The target was a bacterial DUF721 domain-containing protein.

Target sequence: MPRSPDRFRPIGEILPRVLGPRGLLPQLALVQLQQEWPQLVGPDIAAVARPRRLQQGTLIVGVVSPTWMTELSFAKRTWLERLRARYPTADLREIVFVLGLGLAER

Starting minibinder sequence: HNEGEISEEEREELIRFVRTLIELLKIKLKRIKREMKEEGKPDPKMIKMIAEIEYYIFLLKKLVEQLKQ

Predicted starting complex, target first:
């Protein structure tokens, strides 16, 4: 393998340049967020809430019950700040809770 | 075409693009692994780069599945 200027560039620097023009960065960020969700929110919250979709800066999070929607709404701004910092390419602007984890819709 | 919606053709084109990117990353991964084997001692930067590329390949495969939906 020839040595090139980009041999040791982090993959996280290369992918935005390739995916950005195709509009795929928010969707990749959603996939990454979904994969990392239990570590970010802990197993108890992950059991009752799941990120489902990301649409124009709106993260749609499915929640198992209206009671949990009320509880999680108090943390919404803190979560949004954390998620914006962790996934800047998602361009997150708001979180919306909906009933259902989305698992039964397949 | 309606603005803000992806046509079936656009979605298929994006899927092909992501699959091509996955194959290119697999080729890069194979070259890095071969170079590490030839040096005899794993460089920590190479080990981290391998893990990073493997993680992104996994995420890109998940992205393909979401685009199919």
């Amino acid at each position: 393998m020839p040595r090139s200027p980009d041999r040791f560039r982090p993959i996280g620097e290369i992918l935005p340049r390739v995916l950005g023009p195709r509009g795929l960065l928010p969707q990749l960020a959603l996939v990454q967020l979904q994969q990392e969700w239990p570590q970010l929110v802990g197993p108890d919250i992950a059991a009752v809430a799941r990120p489902r979709r990301l649409q124009q800066g709106t993260l749609i999070v499915g929640v198992v019950s209206p009671t949990w929607m009320t509880e999680l709404s108090f943390a919404k701004r803190t979560w949004l700040e954390r998620l914006r910092a962790r996934y800047p390419t998602a361009d997150l602007r708001e979180i919306v809770f909906v009933l259902g984890l989305g698992l039964a819709e397949r | 075409h309606n603005e803000g919606e992806i046509s079936e053709e656009e979605r298929e084109e994006l899927i092909r693009f992501v699959r091509t990117l996955i194959e290119l990353l697999k080729i890069k991964l194979k070259r890095i692994k071969r170079e590490m084997k030839e040096e005899g001692k794993p460089d920590p930067k190479m080990i981290k780069m391998i893990a990073e590329i493997e993680y992104y390949i996994f995420l890109l495969k998940k992205l393909v599945e979401q685009l199919k939906q």

All structures and binding effects described here were computed, and none were measured.

The first mutant, L63W, was predicted to bind more weakly than the starting design, which remained the parent (the best design so far). L63, on the binder's second helix, had rested against target Q27. The tryptophan also reached target L19, L24, L28 and V31, but contacts shifted elsewhere: binder L14 lost target R22, Y55 lost target Q35, and K62 moved from target V31 to Q35. The large ring may have gained its surface by unsettling the rest of the fit.

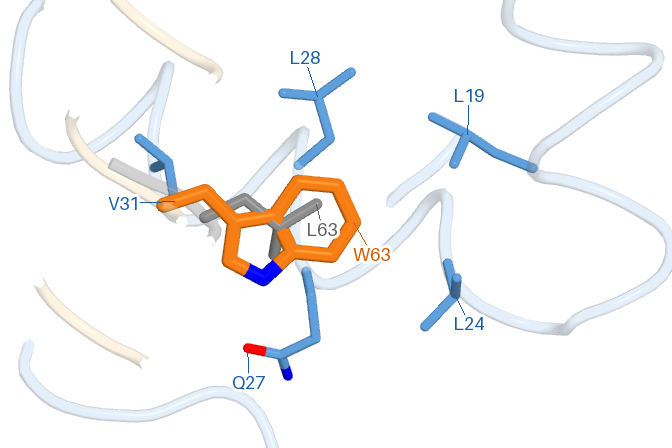
L63W beside target L19, L24, Q27, L28 and V31, with the old side chain in gray, the new one in orange and target residues in blue. In every panel, a dashed line is a polar contact in that particular model; the description keeps to bonds found in a majority of the models.

F17W, K28E and M49L together made predicted binding far weaker, and none was kept. On the binder's first helix, W17 added target L19 and L24 to the V18 and R22 that F17 had covered. E28 gave up the lysine's faint contact with target D6 and R7. On the second helix, L49 lost the methionine's packing against target F8 and only grazed I11. Binder Y55 again lost its packing against target Q35. Crowding at 17 and a looser fit at 49 were both plausible causes, but the mutations could not be separated.

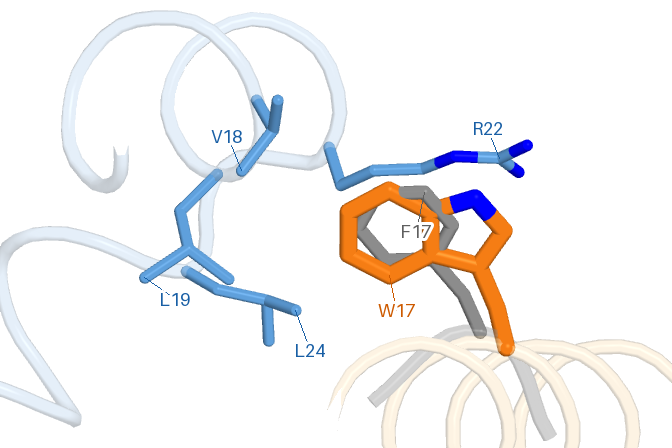
F17W with target V18, L19, R22 and L24.

The mutant carrying L14N, F17A and R31D was predicted to bind more tightly and became the parent. N14 stayed against target R22 and L24, as the leucine had, and added a hydrogen bond to R22, whose guanidinium group is a natural partner for an amide oxygen. A17 kept target R22 but let go of V18, while position 31 had no steady contact before or after. On the second helix, binder L60 and L63 both gained target L28, although E52 lost its packing against target I11. Removing the ring at 17 may have let the helices settle better, but no single mutation could be credited.

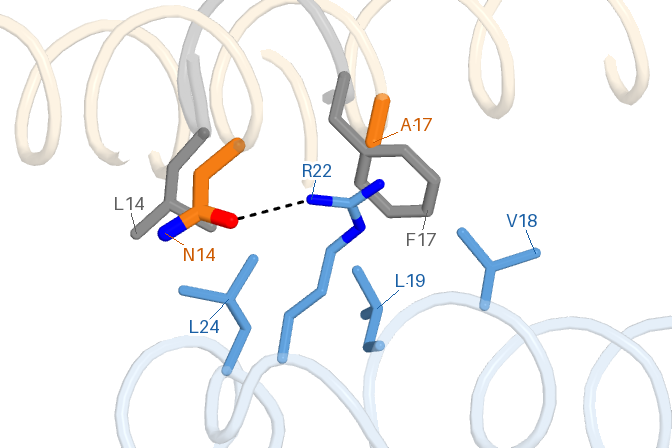
F17A and L14N near target V18, L19, R22 and L24.

Combining L25Y, Y55S and L60E gave a design expected to bind far more weakly, so the parent stood. Y25 kept the leucine's contact with target I11, hydrogen-bonded to its backbone and reached target L15. However, S55 lost the tyrosine's packing against target Q35 and E36, along with its hydrogen bond to E36. E60 lost the leucine's contact with target L28 and left a carboxylate at the edge of the nonpolar target L15. These second-helix losses probably outweighed anything gained at 25.

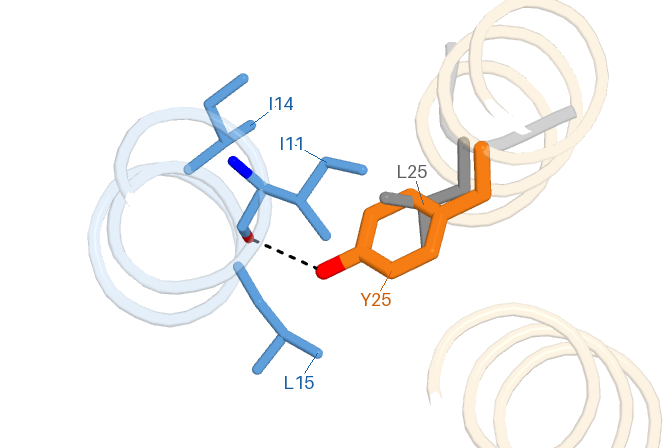
L25Y alongside target I11, I14 and L15.

I53Y alone tightened predicted binding and was carried forward. The isoleucine, on the second helix, had touched only target I11. Tyrosine lay against both I11 and I14 and hydrogen-bonded to the backbone of target R9. Elsewhere, binder L25, D31 and Y56 gained target I14, F8 and L28 respectively, while binder L21 lost target L15 and L63 lost target L28. Tyrosine seemed well suited to this junction of target loop and helix, offering a ring to the isoleucines and a hydroxyl to the exposed backbone.

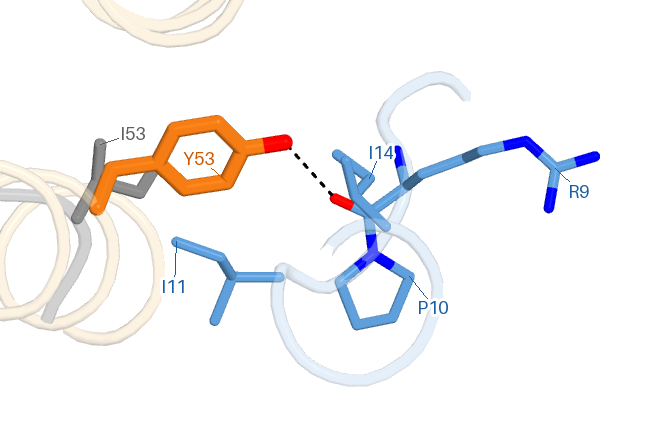
I53Y with target R9, P10, I11 and I14.

N2D left predicted binding about where it was and was not kept. Position 2 sat in the binder's N-terminal loop, where neither the amide nor the acid made steady contact with the target.

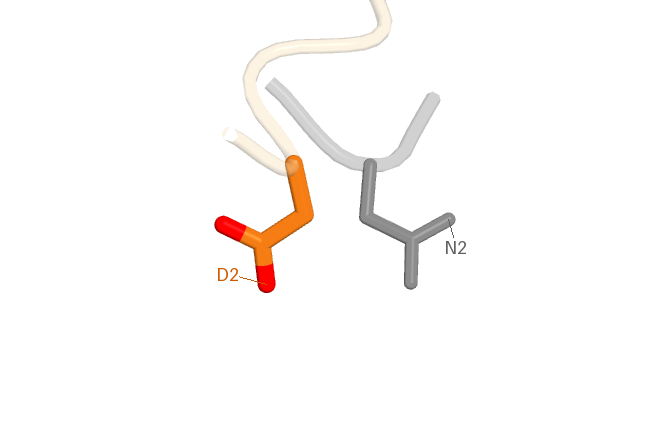
N2D, with no target residue close enough to be drawn.

A mutant with H1S, N2D and I6M was predicted to bind about as tightly as the parent, which stayed in place. Both loop positions, and position 6 at the start of the first helix, lacked a lasting target partner with either set of side chains.

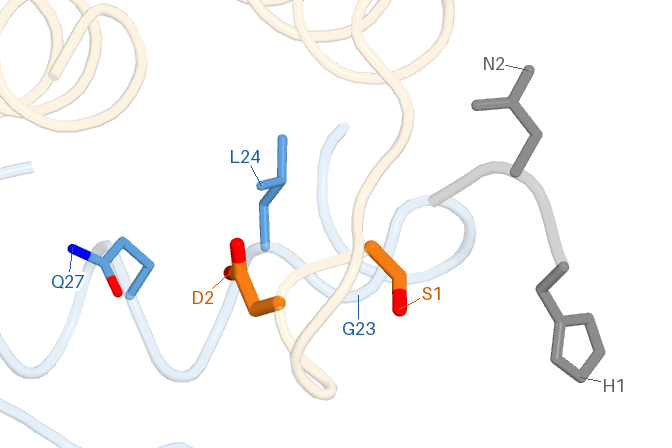
N2D and H1S, with the old binder laid onto the new pose and target G23, L24 and Q27 drawn.

N2D, K26E and E39R together made no clear difference to modelled affinity and were dropped. Positions 2 and 26 stayed clear of the target. At the end of the first helix, where E39 had no steady partner, R39 put a positive charge near target R7. Binder D31 also lost target F8, and Y56 lost target L28. Apparently neither the possible repulsion nor those losses cost much.

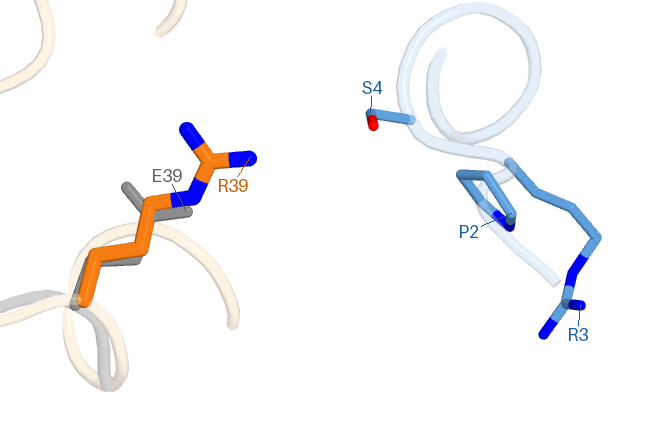
E39R near target P2, R3 and S4.

With L59S, the binder was predicted to bind more weakly, so leucine was retained. From the middle of the second helix, L59 had lain across target V31, Q32 and Q35. Serine hydrogen-bonded to both glutamines but packed only against Q32. Nearby, binder Y55 traded its packing against target Q35 for a hydrogen bond, and Y56 lost its hydrogen bond to target Q32. The likely lesson was that this patch rewarded nonpolar coverage despite its glutamines, since exposed hydrogen bonds often just replace bonds to water.

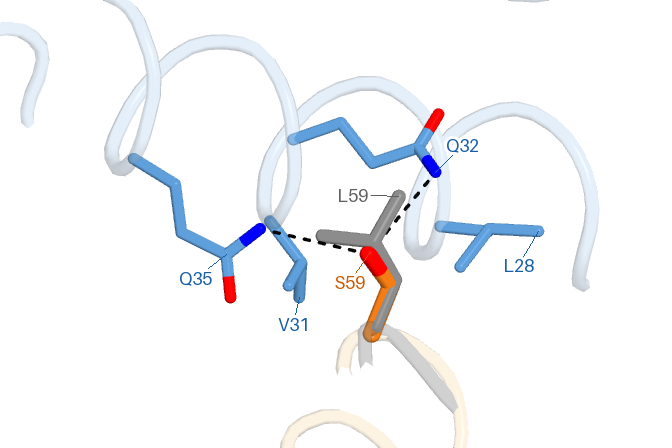
L59S facing target L28, V31, Q32 and Q35.

Predicted binding was essentially unchanged by A51R, and the parent kept its alanine. Although position 51 lay on the second helix, even the long arginine found no consistent partner on the target.

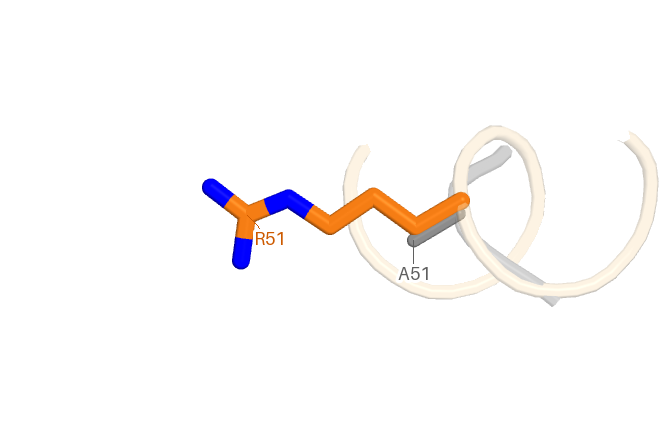
A51R, with no target residue within drawing range.

The A17V, L21F and I32L mutant came out level with the parent in predicted affinity and was not adopted. V17 still touched target R22, and L32 still touched target F8. At 21, phenylalanine kept target V18 but exchanged L19 for I14 and L15. Among other shifts, binder E35 gained a salt bridge to target R3 and K28 lost target I14. This face of the first helix appeared to tolerate some hydrophobic reshuffling, though gains and losses could have cancelled.

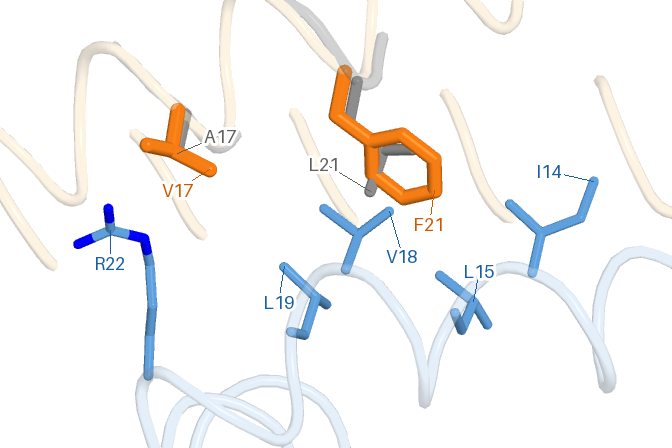
L21F and A17V with target I14, L15, V18, L19 and R22.

On its own, E39R was predicted to bind much like the parent, so E39 stayed. Neither side chain held a steady target contact this time. Binder D31 again slipped off target F8, suggesting that this contact contributed little.

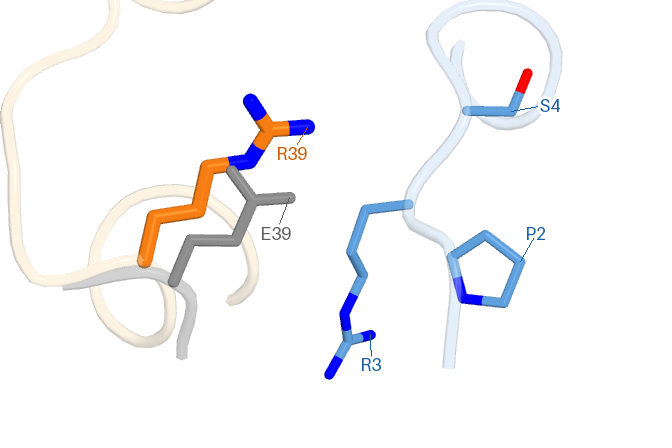
E39R and target residues P2, R3 and S4.

E39D had no appreciable effect on computed binding and was set aside. The shorter acid, like the glutamate, did not engage the target, so neither length nor charge seemed important at this end of the helix.

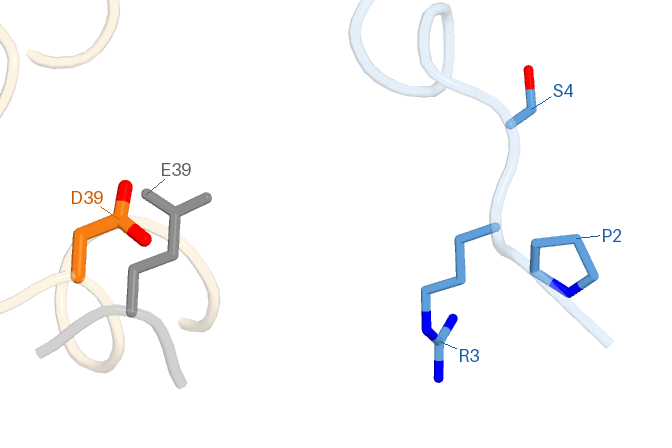
E39D beside target P2, R3 and S4.

Expected affinity held steady with E52D, and the parent was unchanged. Both acids merely brushed target I11 from the second helix, so shortening the side chain had little to disturb.

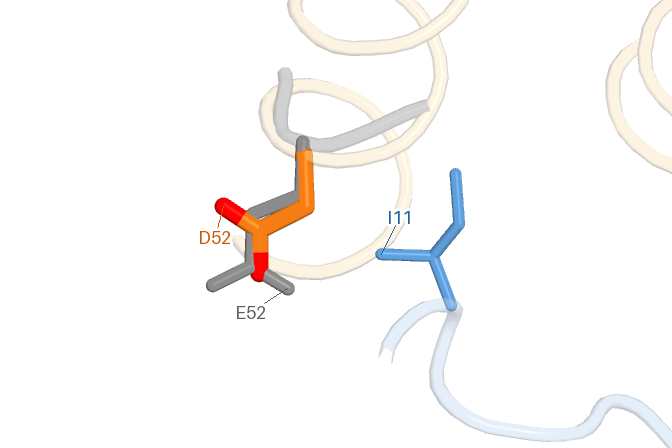
E52D next to target I11.

When E52D was combined with Y53H and L63E, the mutant was predicted to bind far more weakly and was discarded. D52 still skimmed target I11 and had been neutral alone, which pointed toward the other two mutations. H53 kept target I11 but lost I14 and the hydrogen bond to the R9 backbone. E63 kept target Q27 and swapped V31 for L28, placing a charge against a leucine, where shedding water would probably be costly. Binder N14 also lost its hydrogen bond to target R22, and Q66 lost target V31. How the damage divided between 53 and 63 was unresolved.

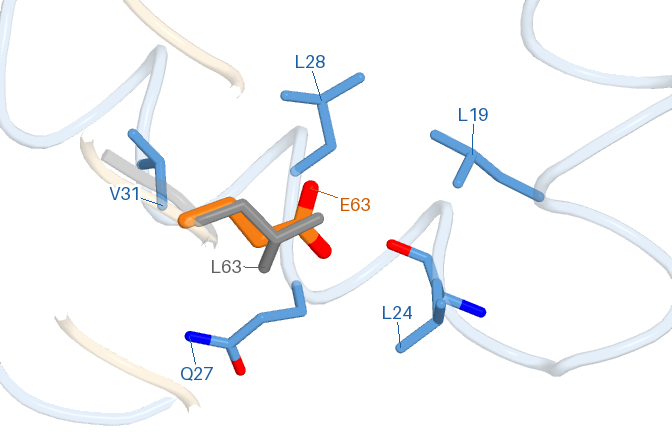
L63E among target L19, L24, Q27, L28 and V31.

D31E was predicted to bind about equally well and was not carried forward. The aspartate on the first helix had leaned against target F8, whereas glutamate only grazed it, again suggesting a dispensable contact.

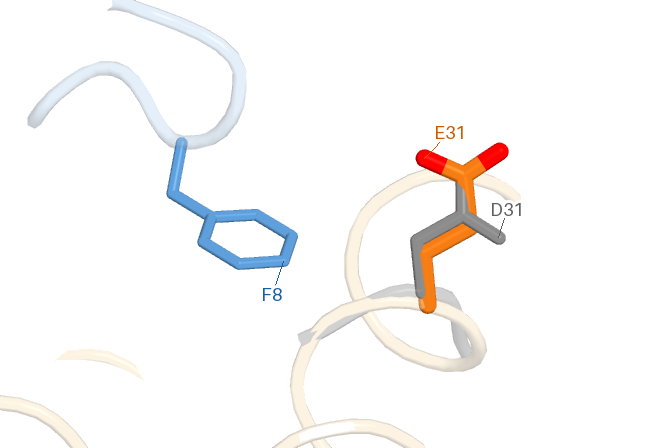
D31E with target F8.

Y56A produced no clear change in predicted binding, and the parent kept its tyrosine. Y56, on the second helix, had contacted target I11, L15, L28 and Q32 and hydrogen-bonded to Q32, while alanine retained only I11. Binder L63 picked up target L28, perhaps compensating in part, and K28 lost target I14. The contacts did not really explain why so large a deletion was tolerated.

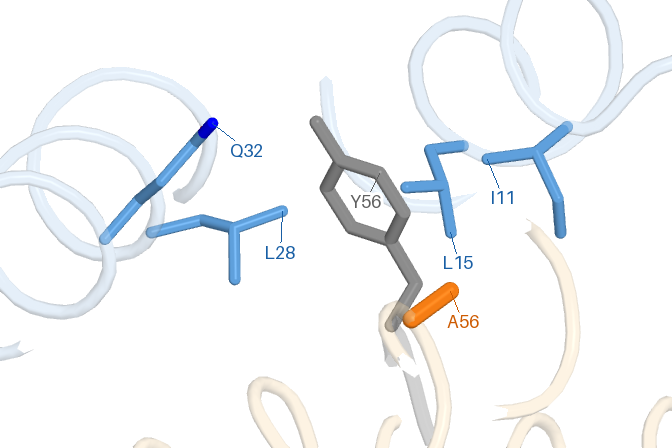
Y56A opposite target I11, L15, L28 and Q32.

The combination of A17W, E35S and Y55T was predicted to bind more weakly and did not replace the parent. W17 added target V18 to R22, S35 stayed against target F8, and binder E13 gained a salt bridge to target R22. T55, however, lost the tyrosine's hold on target Q35 and E36. Binder D31 and Y56 also lost target F8 and Q32 respectively, though such losses had been tolerated before. Removing Y55 and restoring bulk at 17 were the likelier causes, since each had appeared in another mutant with weaker predicted binding, but neither was tested alone.

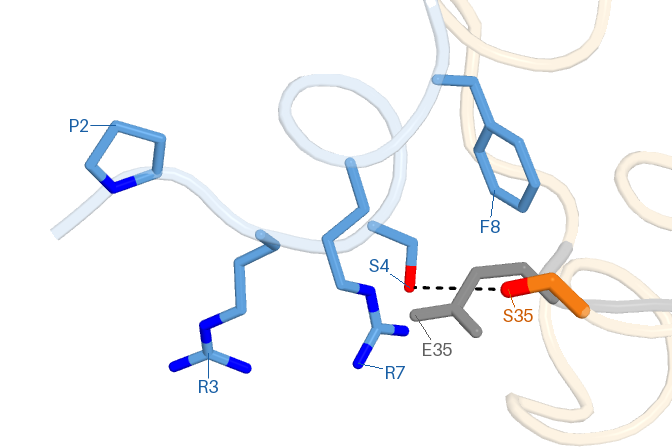
E35S near target P2, R3, S4, R7 and F8.

The best design overall carried L14N, F17A, R31D and I53Y. It was predicted to bind far more tightly than the starting design, and its interface was modelled with confidence.

Final sequence: HNEGEISEEEREENIRAVRTLIELLKIKLKDIKREMKEEGKPDPKMIKMIAEYEYYIFLLKKLVEQLKQ

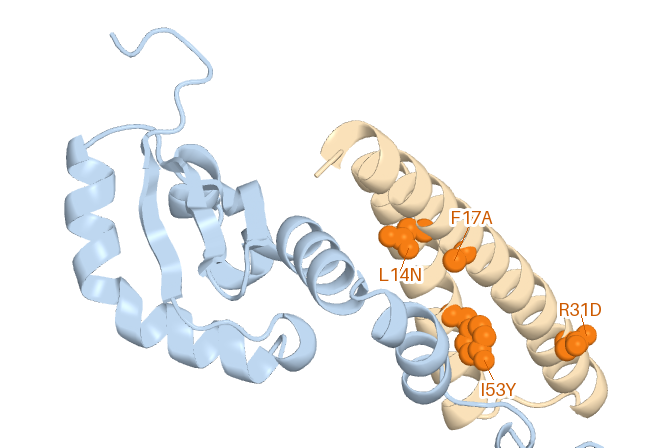
The whole final complex, with the target in pale blue, the binder in pale orange and side chains that differ from the start as orange spheres.

The predictions favored a binder that covered the target's hydrophobic helical surface with well-fitting side chains and placed hydrogen bonds at its edges. The clearest evidence, from single mutations, supported tyrosine at binder position 53 to span target I11, I14 and the R9 backbone, leucine at 59 across target V31, Q32 and Q35, and leucine at 63 beside target Q27 and V31. Combined mutants gave more tentative support to asparagine at 14 and a small residue at 17 near target R22, tyrosine at 55 against target Q35 and E36, and leucine at 60 against target L28.

The predictions disfavored serine at binder position 59 and tryptophan at 63, even though these added hydrogen bonds or contact surface. Less certainly, they disfavored acids at 60 and 63, histidine at 53, small polar residues at 55 and tryptophan at 17. The substitutions tried at the binder's N-terminus and at 39, 51 and 52 mattered little, as did the choice of acid at 31 and even alanine at 56, so those positions looked like the ones with the most room to vary.